# Side chains at the interface of a dihydrofolate reductase minibinder

The binder covers a surface of *Companilactobacillus mishanensis* dihydrofolate reductase made of short helices and their adjoining loops. Leucine, phenylalanine and valine side chains form a hydrophobic patch there, bordered by acidic and basic residues.

Target sequence: MRKVIFFGAISMDGFLADKDYSLDWLFKYDSKLVTEKCYDPFIKNVGTTIMGRQTYNDLIKEVGKVPYDDMDNYILSHHALPVEYQQSNVIQTSGPVTDLVRKLKVSAGKDIWIVGGGKLVTELISAKLIDTLEIQIAPVILGDGQRLFESVDAPSQFKLQSAEQYGQFTDLVFQL

Starting binder, 77 residues: DDDDDELLKLLKKFFNFLMYYGSPDDKVRKFFRIVENYDSLDFFTDEDLEYLHENYGRSRFFKKIYKRLKAFLRRKR

Predicted starting complex, target first:
């Protein structure tokens, strides 16, 4: 079965973004080592991405495209994506994400990256559909903002696979 | 000056995002290393601006700084 992976950065207190959906707090830290040591090995094995509408909007805002060229990119949205940013490898879907992930896991292919946001990740954790959590922790406390982990009905337990320091980041890998 | 210092900060911010979420190619990685180590935009060229515009011209963030980068290059000549 294909691996389903969350890969991304959070504050020490578990936020993907501040209250204004900004990543300015994250970009005060040099990301070179995290990119070379964590992102590059990870992305080589990814064949599909899945993201919520806000995550897509952030990529369009900051990059101008979904930049994952050699893979299919699923955007969870009930509203049409902007026509001026259409890409042949970007697929809008509005169905239950758990049905999509179960279908993709049993098909042939490379790893499935759950890009974000926190509501999507939490839903998949609750369904036991995240096999790996790889999280970079930046040394900042935000106090409020956009949580990676939202409310769950019961604890979800993982096994620690590795913990490494890269510059100011702590990279943690957890396996289901 | 203060305008050029702000522009350099914005460019650093843009490249940080590309390095972490933008699937950076070798040119973006090279730009990031240069921007990280410099306190001015003196390294920045017309060829650099053209490359960024071709690859990231649809980025809302890049659109905001494009005119300022272009104006900087005109002053540099």
């Amino acid at each position: 079965m294909r691996k389903v992976i969350f890969f991304g950065a959070i504050s020490m207190d578990g936020f993907l973004a501040d209250k204004d959906y900004s990543l300015d707090w994250l970009f005060k830290y040099d990301s070179k080592l995290v990119t070379e040591k964590c992102y590059d090995p990870f992305i080589k094995n990814v064949g599909t991405t899945i993201m919520g509408r806000q995550t897509y909007n952030d990529l369009i805002k900051e990059v101008g495209k979904v930049p994952y060229d050699d893979m299919d990119n699923y955007i969870l949205s009930h509203h049409a994506l902007p026509v001026e940013y259409q890409q042949s490898n970007v697929i809008q879907t509005s169905g239950p994400v758990t049905d999509l992930v179960r279908k993709l896991k049993v098909s042939a292919g490379k790893d499935i990256w759950i890009v974000g946001g926190g509501k999507l990740v939490t839903e998949l954790i609750s369904a036991k559909l995240i096999d790996t959590l790889e999280i970079q922790i930046a040394p900042v406390i935000l106090g409020d903002g956009q949580r990676l982990f939202e409310s769950v009905d019961a604890p979800s337990q993982f096994k620690l696979q590795s913990a490494e320091q890269y510059g100011q980041f702590t990279d943690l890998v957890f396996q289901l | 000056d203060d305008d050029d210092d702000e522009l350099l900060k914005l460019l650093k911010k843009f490249f940080n995002f590309l390095m972490y979420y933008g699937s950076p190619d070798d040119k973006v990685r090279k730009f990031f290393r240069i921007v990280e180590n410099y306190d001015s935009l003196d390294f920045f060229t017309d060829e650099d601006l053209e490359y960024l515009h071709e690859n990231y011209g649809r980025s809302r963030f890049f659109k905001k700084i494009y005119k300022r980068l272009k104006a900087f290059l005109r002053r540099k000549r």

All structures and outcomes here come from comparing computed models, not from measurement. Each design is built on the running best and judged against it, and every substitution is in the binder.

## Helices 1 and 2 and the loop between them

Assuming the binder acquires E36D, the complex is predicted to be about as stable as before. In helix 2, E36 sits near the like-charged target D30. The shorter aspartate adds a salt bridge to target K32 but remains near D30, and binder Y20 loses its hydrogen bond to the backbone of target A9. These effects may cancel, and the starting binder remains the running best.

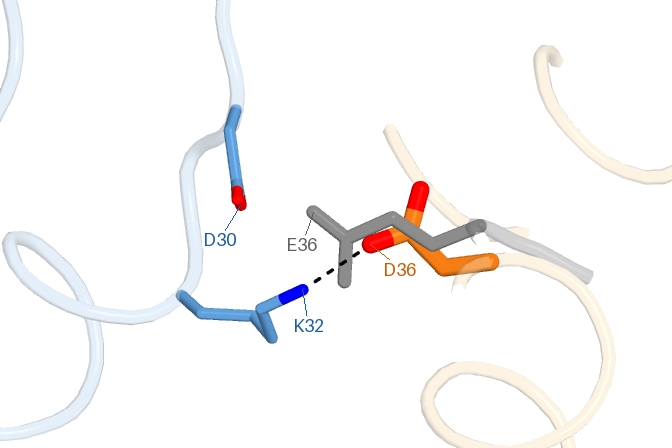
E36D beside target D30 and K32, with the old side chain in gray, the new one in orange and target residues in blue. Here and below, any dashes link polar atoms that lie close in one sampled model; a bond that most other predictions lack is treated as absent in the text.

Looking at M19F, the predicted binding verdict is favorable. M19 in helix 1 lies against target T35 and hydrogen-bonds to it through the backbone. Phenylalanine keeps only the packing. Nearby, binder K13 and Y20 settle against target F27 and binder Y21 reaches target D58, while Y20 leaves target A9. The rigid ring may seat the helix better as a whole. M19F is carried forward.

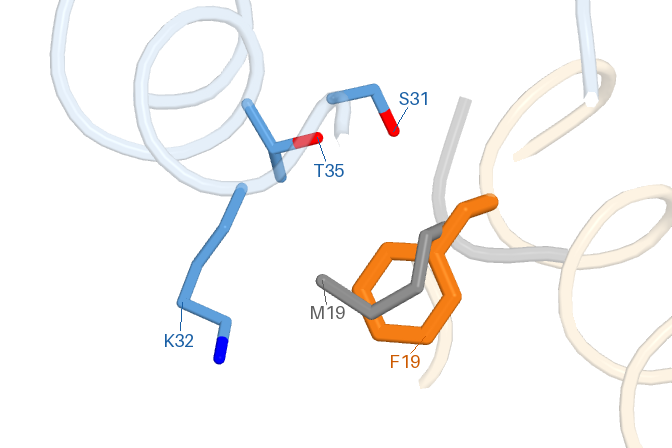
M19F with target S31, K32 and T35.

Variant S23A+F32Y, set against the target, shows a predicted gain in affinity. In the loop after helix 1, S23 hydrogen-bonds to target Y39, whereas alanine rests on target P67, a suitably nonpolar partner for a methyl group. Position 32 in helix 2 makes no lasting contact with either ring. The visible change is at 23, but neither substitution is tested alone. Both join the running best.

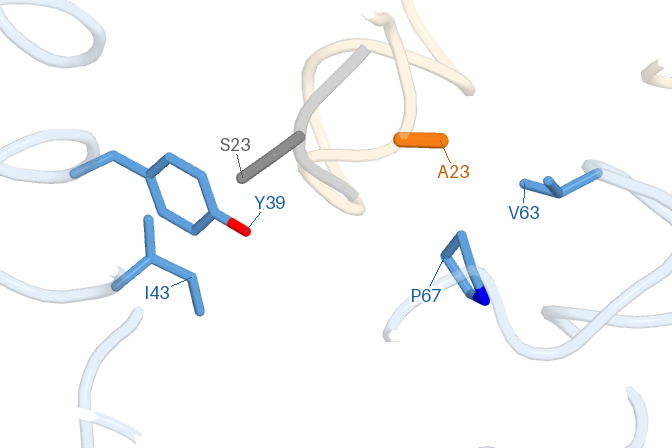
S23A among target Y39, I43, V63 and P67.

With F14A+Y21F+K63E, the complex is expected to be much less stable. F21 retains the tyrosine's packing on target D58, L59, E62 and V63 and its backbone hydrogen bond to target Y68. Binder F14 (helix 1) and K63 (helix 4) only graze target E62 and Y85, respectively, and their replacements lose even that. Binder R58 and F61 also shed contacts. These modest changes do not readily explain so large a drop, and the design is discarded.

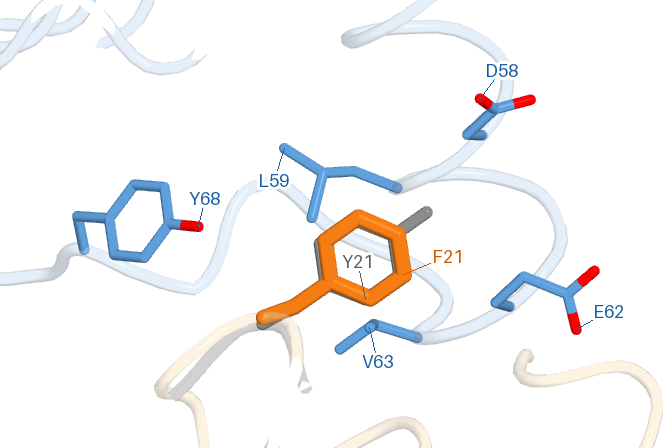
Y21F with target D58, L59, E62, V63 and Y68.

For K13V+G22I, the predicted verdict is strongly unfavorable. Valine in helix 1 still touches target F27 but cannot make the lysine's salt bridge to target D24. In the loop, G22 loses its backbone hydrogen bond to target Y39, and the isoleucine lies against target V63 and P67. The binder shifts, and its L18 comes off target V63. A branched side chain may fit poorly where glycine allowed a close turn, although K13V could also contribute. Neither is kept.

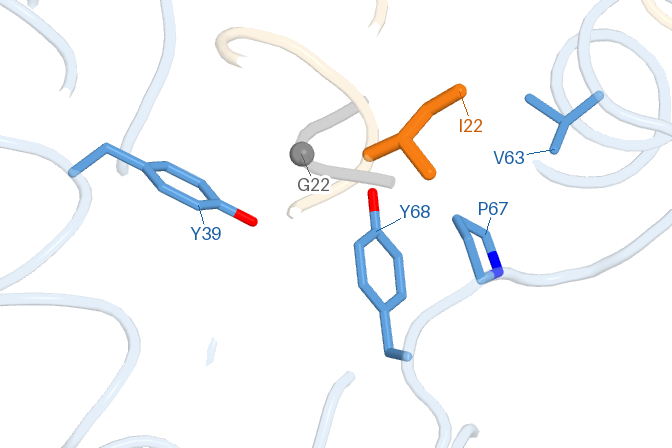
G22I near target Y39, V63, P67 and Y68.

Variant K13R gives essentially no change in computed affinity. Arginine preserves the contacts with target D24 and F27 and adds a salt bridge to target E62. It also approaches the positive target K61, and binder Y21 loses packing on target D58 and L59, which may offset the new bridge. The running best keeps K13.

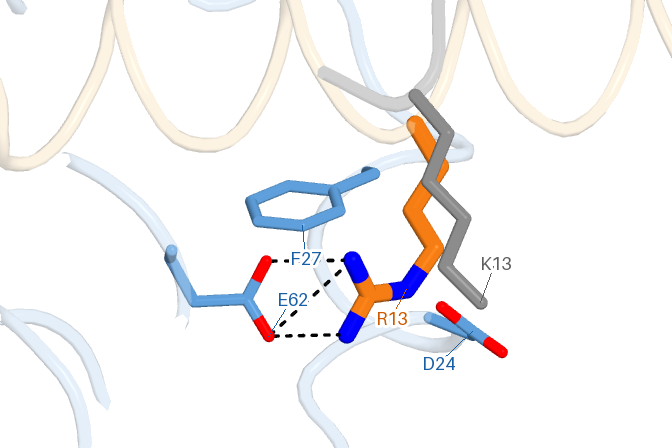
K13R with target D24, F27 and E62.

## The hydrophobic patch and the edge around target K61 to K65

If the binder takes on N55D+F61N, the modelled complex is much less stable. N55 in helix 3 makes a backbone hydrogen bond to target K65, which aspartate reduces to a glancing contact. In helix 4, F61 pairs backbone to backbone with target K61, while asparagine bonds to target E62 instead. Binder Y21 also leaves target D58, E62 and V63. Losing an aromatic side chain might loosen the binder's own fold, but the two effects cannot be separated. The design is set aside.

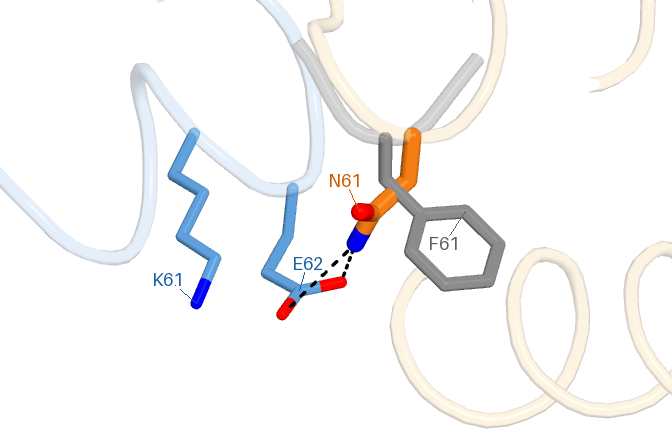
F61N beside target K61 and E62.

On F17M, the computed verdict is unfavorable. Both side chains reach from helix 1 to target F27 and E62, but with methionine the binder loses the bridge from K13 to target D24 and the packing of L18 on target V63. A flat, rigid ring probably fills this space better than a flexible chain. F17 stays.

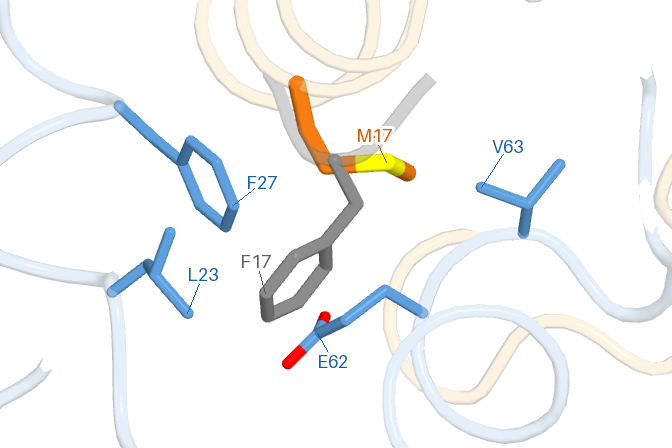
F17M among target L23, F27, E62 and V63.

Variant Y20I brings a large predicted loss in affinity. Y20 in helix 1 lies on target L23 and L26, and the shorter isoleucine on target L26 and F27. Farther away, binder R58 and S59 lose hydrogen bonds to target Y85 and K61. Isoleucine suits a hydrophobic patch chemically, so the cost may come from how the binder sits in this sequence context. It is not adopted here.

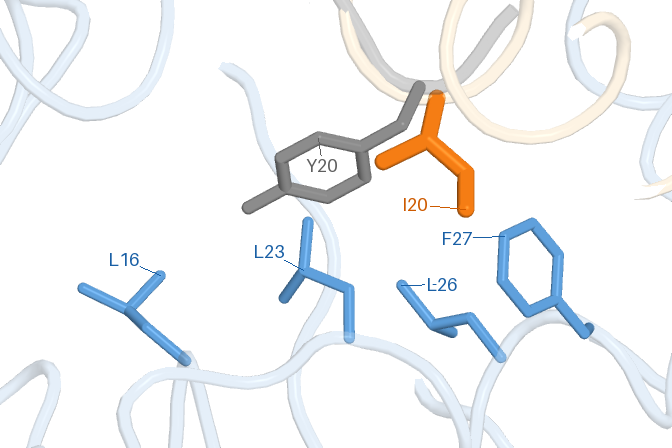
Y20I with target L16, L23, L26 and F27.

Given Y56W, the complex is predicted to be less stable. Y56 in helix 3 packs against target V63 and K65, but tryptophan keeps only V63. The bulkier ring seems unable to lie along the lysine's hydrocarbon stem, and Y56 is retained.

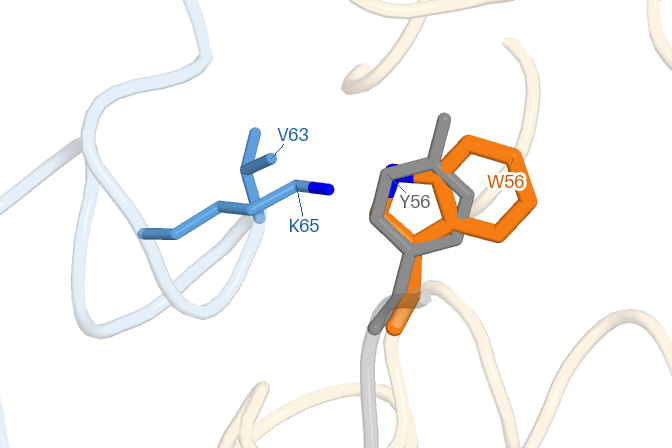
Y56W beside target V63 and K65.

Looking at L18A+N55D, the predicted verdict is strongly unfavorable. L18 in helix 1 had rested on target V63, and N55 had bonded to target K65. The variant cannot be placed reliably on the target, so its contacts are unknown. Trimming the leucine plausibly removes hydrophobic support, yet N55D appears in an earlier steep loss and could be responsible too. The running best is unchanged.

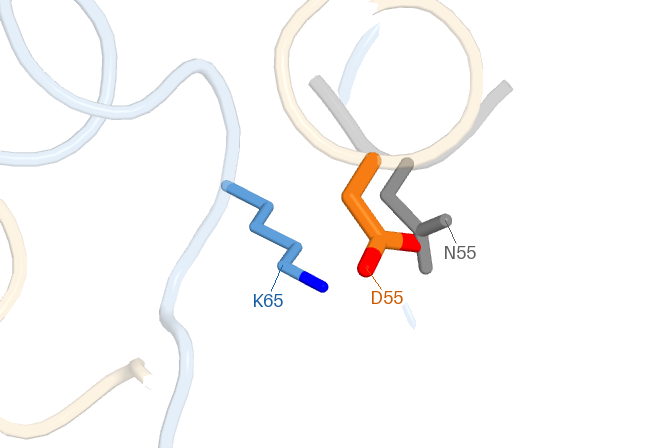
N55D near target K65.

Variant K13R+F17H+F19G shows a loss in expected affinity. Here R13 has no stable partner, giving up target D24 and F27. H17 still packs on target F27 and E62 and adds hydrogen bonding to E62, while G19 only brushes target S31 and T35. The added polar bonding does not rescue the design. A less hydrophobic ring at 17 and a helix-weakening glycine at 19 are both plausible costs, and nothing is carried forward.

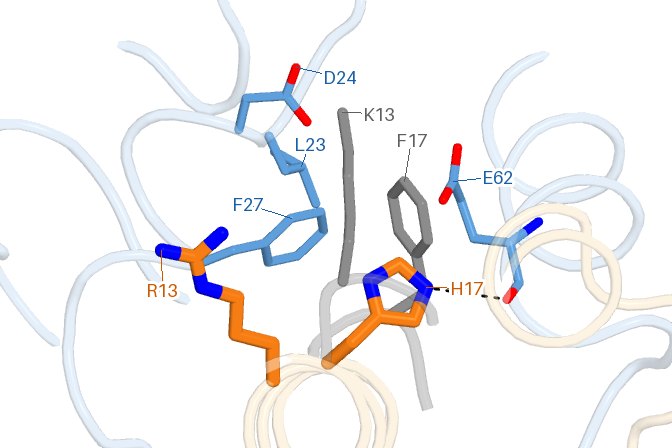
F17H and K13R with target L23, D24, F27 and E62.

Assuming the binder acquires S59A, the modelled complex is about as stable as before. In the loop before helix 4, S59 hydrogen-bonds to the backbone of target K61 and E62. Alanine keeps only the packing on target V63. Binder R58 and F61 lose backbone hydrogen bonds as well, while binder R60 gains a salt bridge to target E62. This polar network appears able to trade one interaction for another. S59 remains.

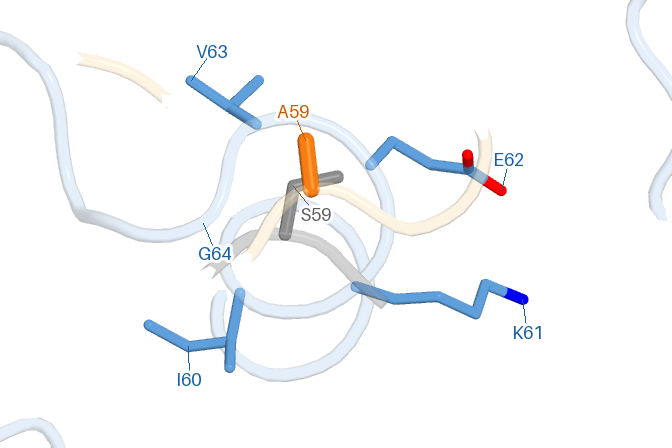
S59A along target I60, K61, E62, V63 and G64.

## The target F27 face and its charged border

For K13R+Y20I+F31Y, the predicted binding verdict is favorable. R13 stays on target F27 and bridges to target E62 in place of D24, despite nearby target K61. I20 packs on target L26, F27 and S31. Position 31 in helix 2 has no persistent contact before or after. Binder F17 spreads onto target L59 and V63, as binder Y21 withdraws from target D58, L59 and E62.

Alone, K13R is neutral and Y20I is strongly unfavorable, so the gain appears to depend on context. The helix may repack around F17, perhaps with indirect help from Y31, which is never tested separately. All three enter the running best.

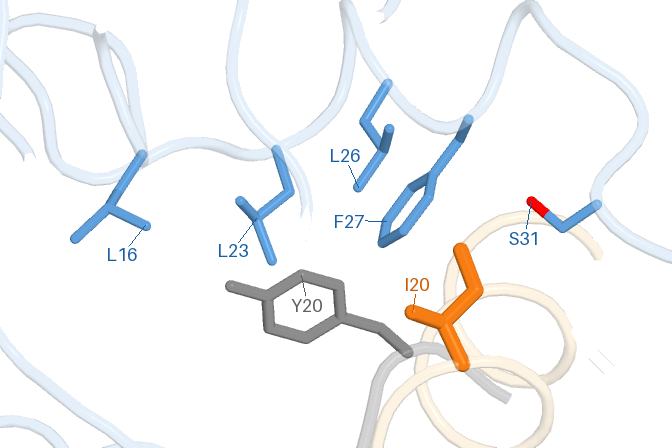
Y20I among target L16, L23, L26, F27 and S31.

Variant R33E+N55E leaves predicted affinity about unchanged. In helix 2, E33 keeps the arginine's packing on target K32 and adds a salt bridge to it, but sits near the negative target E36. Position 55 is only marginally in contact with either side chain. Attraction and repulsion may balance, and neither substitution is retained.

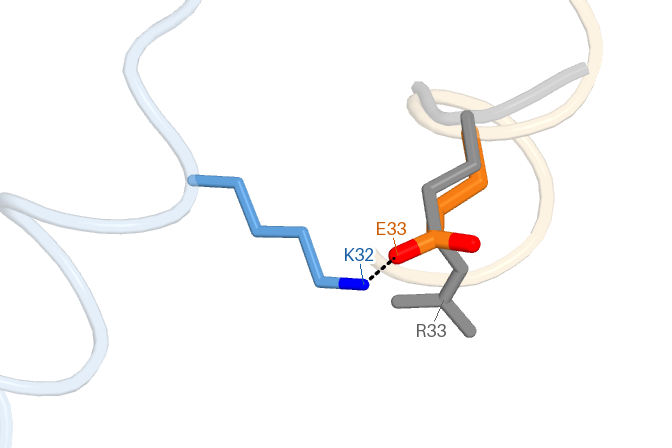
R33E beside target K32.

With D3E+F17M+P24A, the complex is computed to be less stable. Positions 3 (helix 1) and 24 (the following loop) make no sustained contact in either form. M17 keeps target F27 and E62 but gives up target L23, L59 and V63. Binder R13 loses its bridge to target E62, and binder L18 leaves target V63. This agrees with the result for F17M alone, though the other substitutions may contribute. The design is dropped.

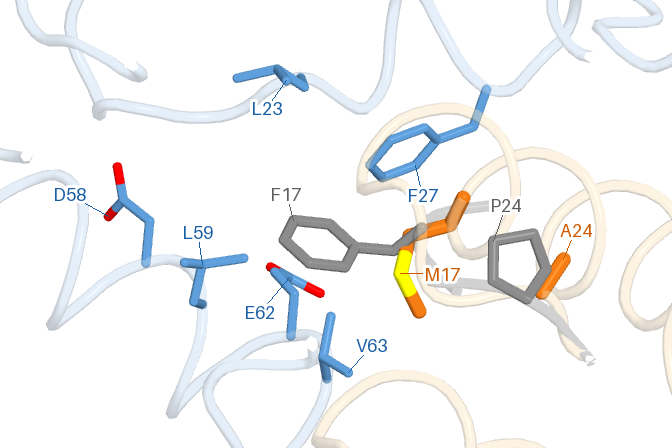
F17M and P24A, shown with target L23, F27, D58, L59, E62 and V63.

## What the target wants from a binder

The best design overall carries K13R+M19F+Y20I+S23A+F31Y+F32Y. It is predicted to bind far better than the starting binder, with a confidently modelled interface.

Final sequence: DDDDDELLKLLKRFFNFLFIYGAPDDKVRKYYRIVENYDSLDFFTDEDLEYLHENYGRSRFFKKIYKRLKAFLRRKR

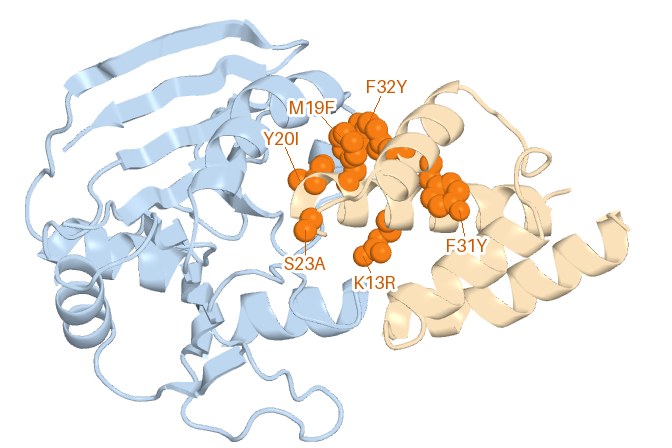
The whole final complex, with the target in pale blue, the binder in pale orange and side chains that differ from the start as orange spheres.

The predictions favor a hydrophobic face on helix 1. At its center, binder F17 spans target L23, F27, L59, E62 and V63, and binder L18 adds cover on V63. Phenylalanine is preferred to methionine at 19, against target S31, K32 and T35. Binder Y21 packs on target L23 and L26, while isoleucine at 20 is favored only in the company of R13 and Y31. The following loop does well with small residues, G22 and A23, and tyrosine suits position 56, against target V63, better than tryptophan.

Around this core, the best model has a long basic side chain at 13 reaching target E62, binder R29 paired with target D40, and binder Y32 hydrogen-bonded to target D30 and S31. Binder residues 58 to 61 hydrogen-bond with target K61, E62, E84 and Y85, though the serine hydroxyl at 59 appears dispensable.

The predictions argue against methionine at 17, tryptophan at 56 and Y20I on its own. More tentatively, since they occur only in combinations, they discourage bulk at 22, aspartate at 55 and the removal of large hydrophobic side chains at 14, 18, 19 or 61. Extra salt bridges on the border bring no clear predicted benefit by themselves where a like charge lies close by.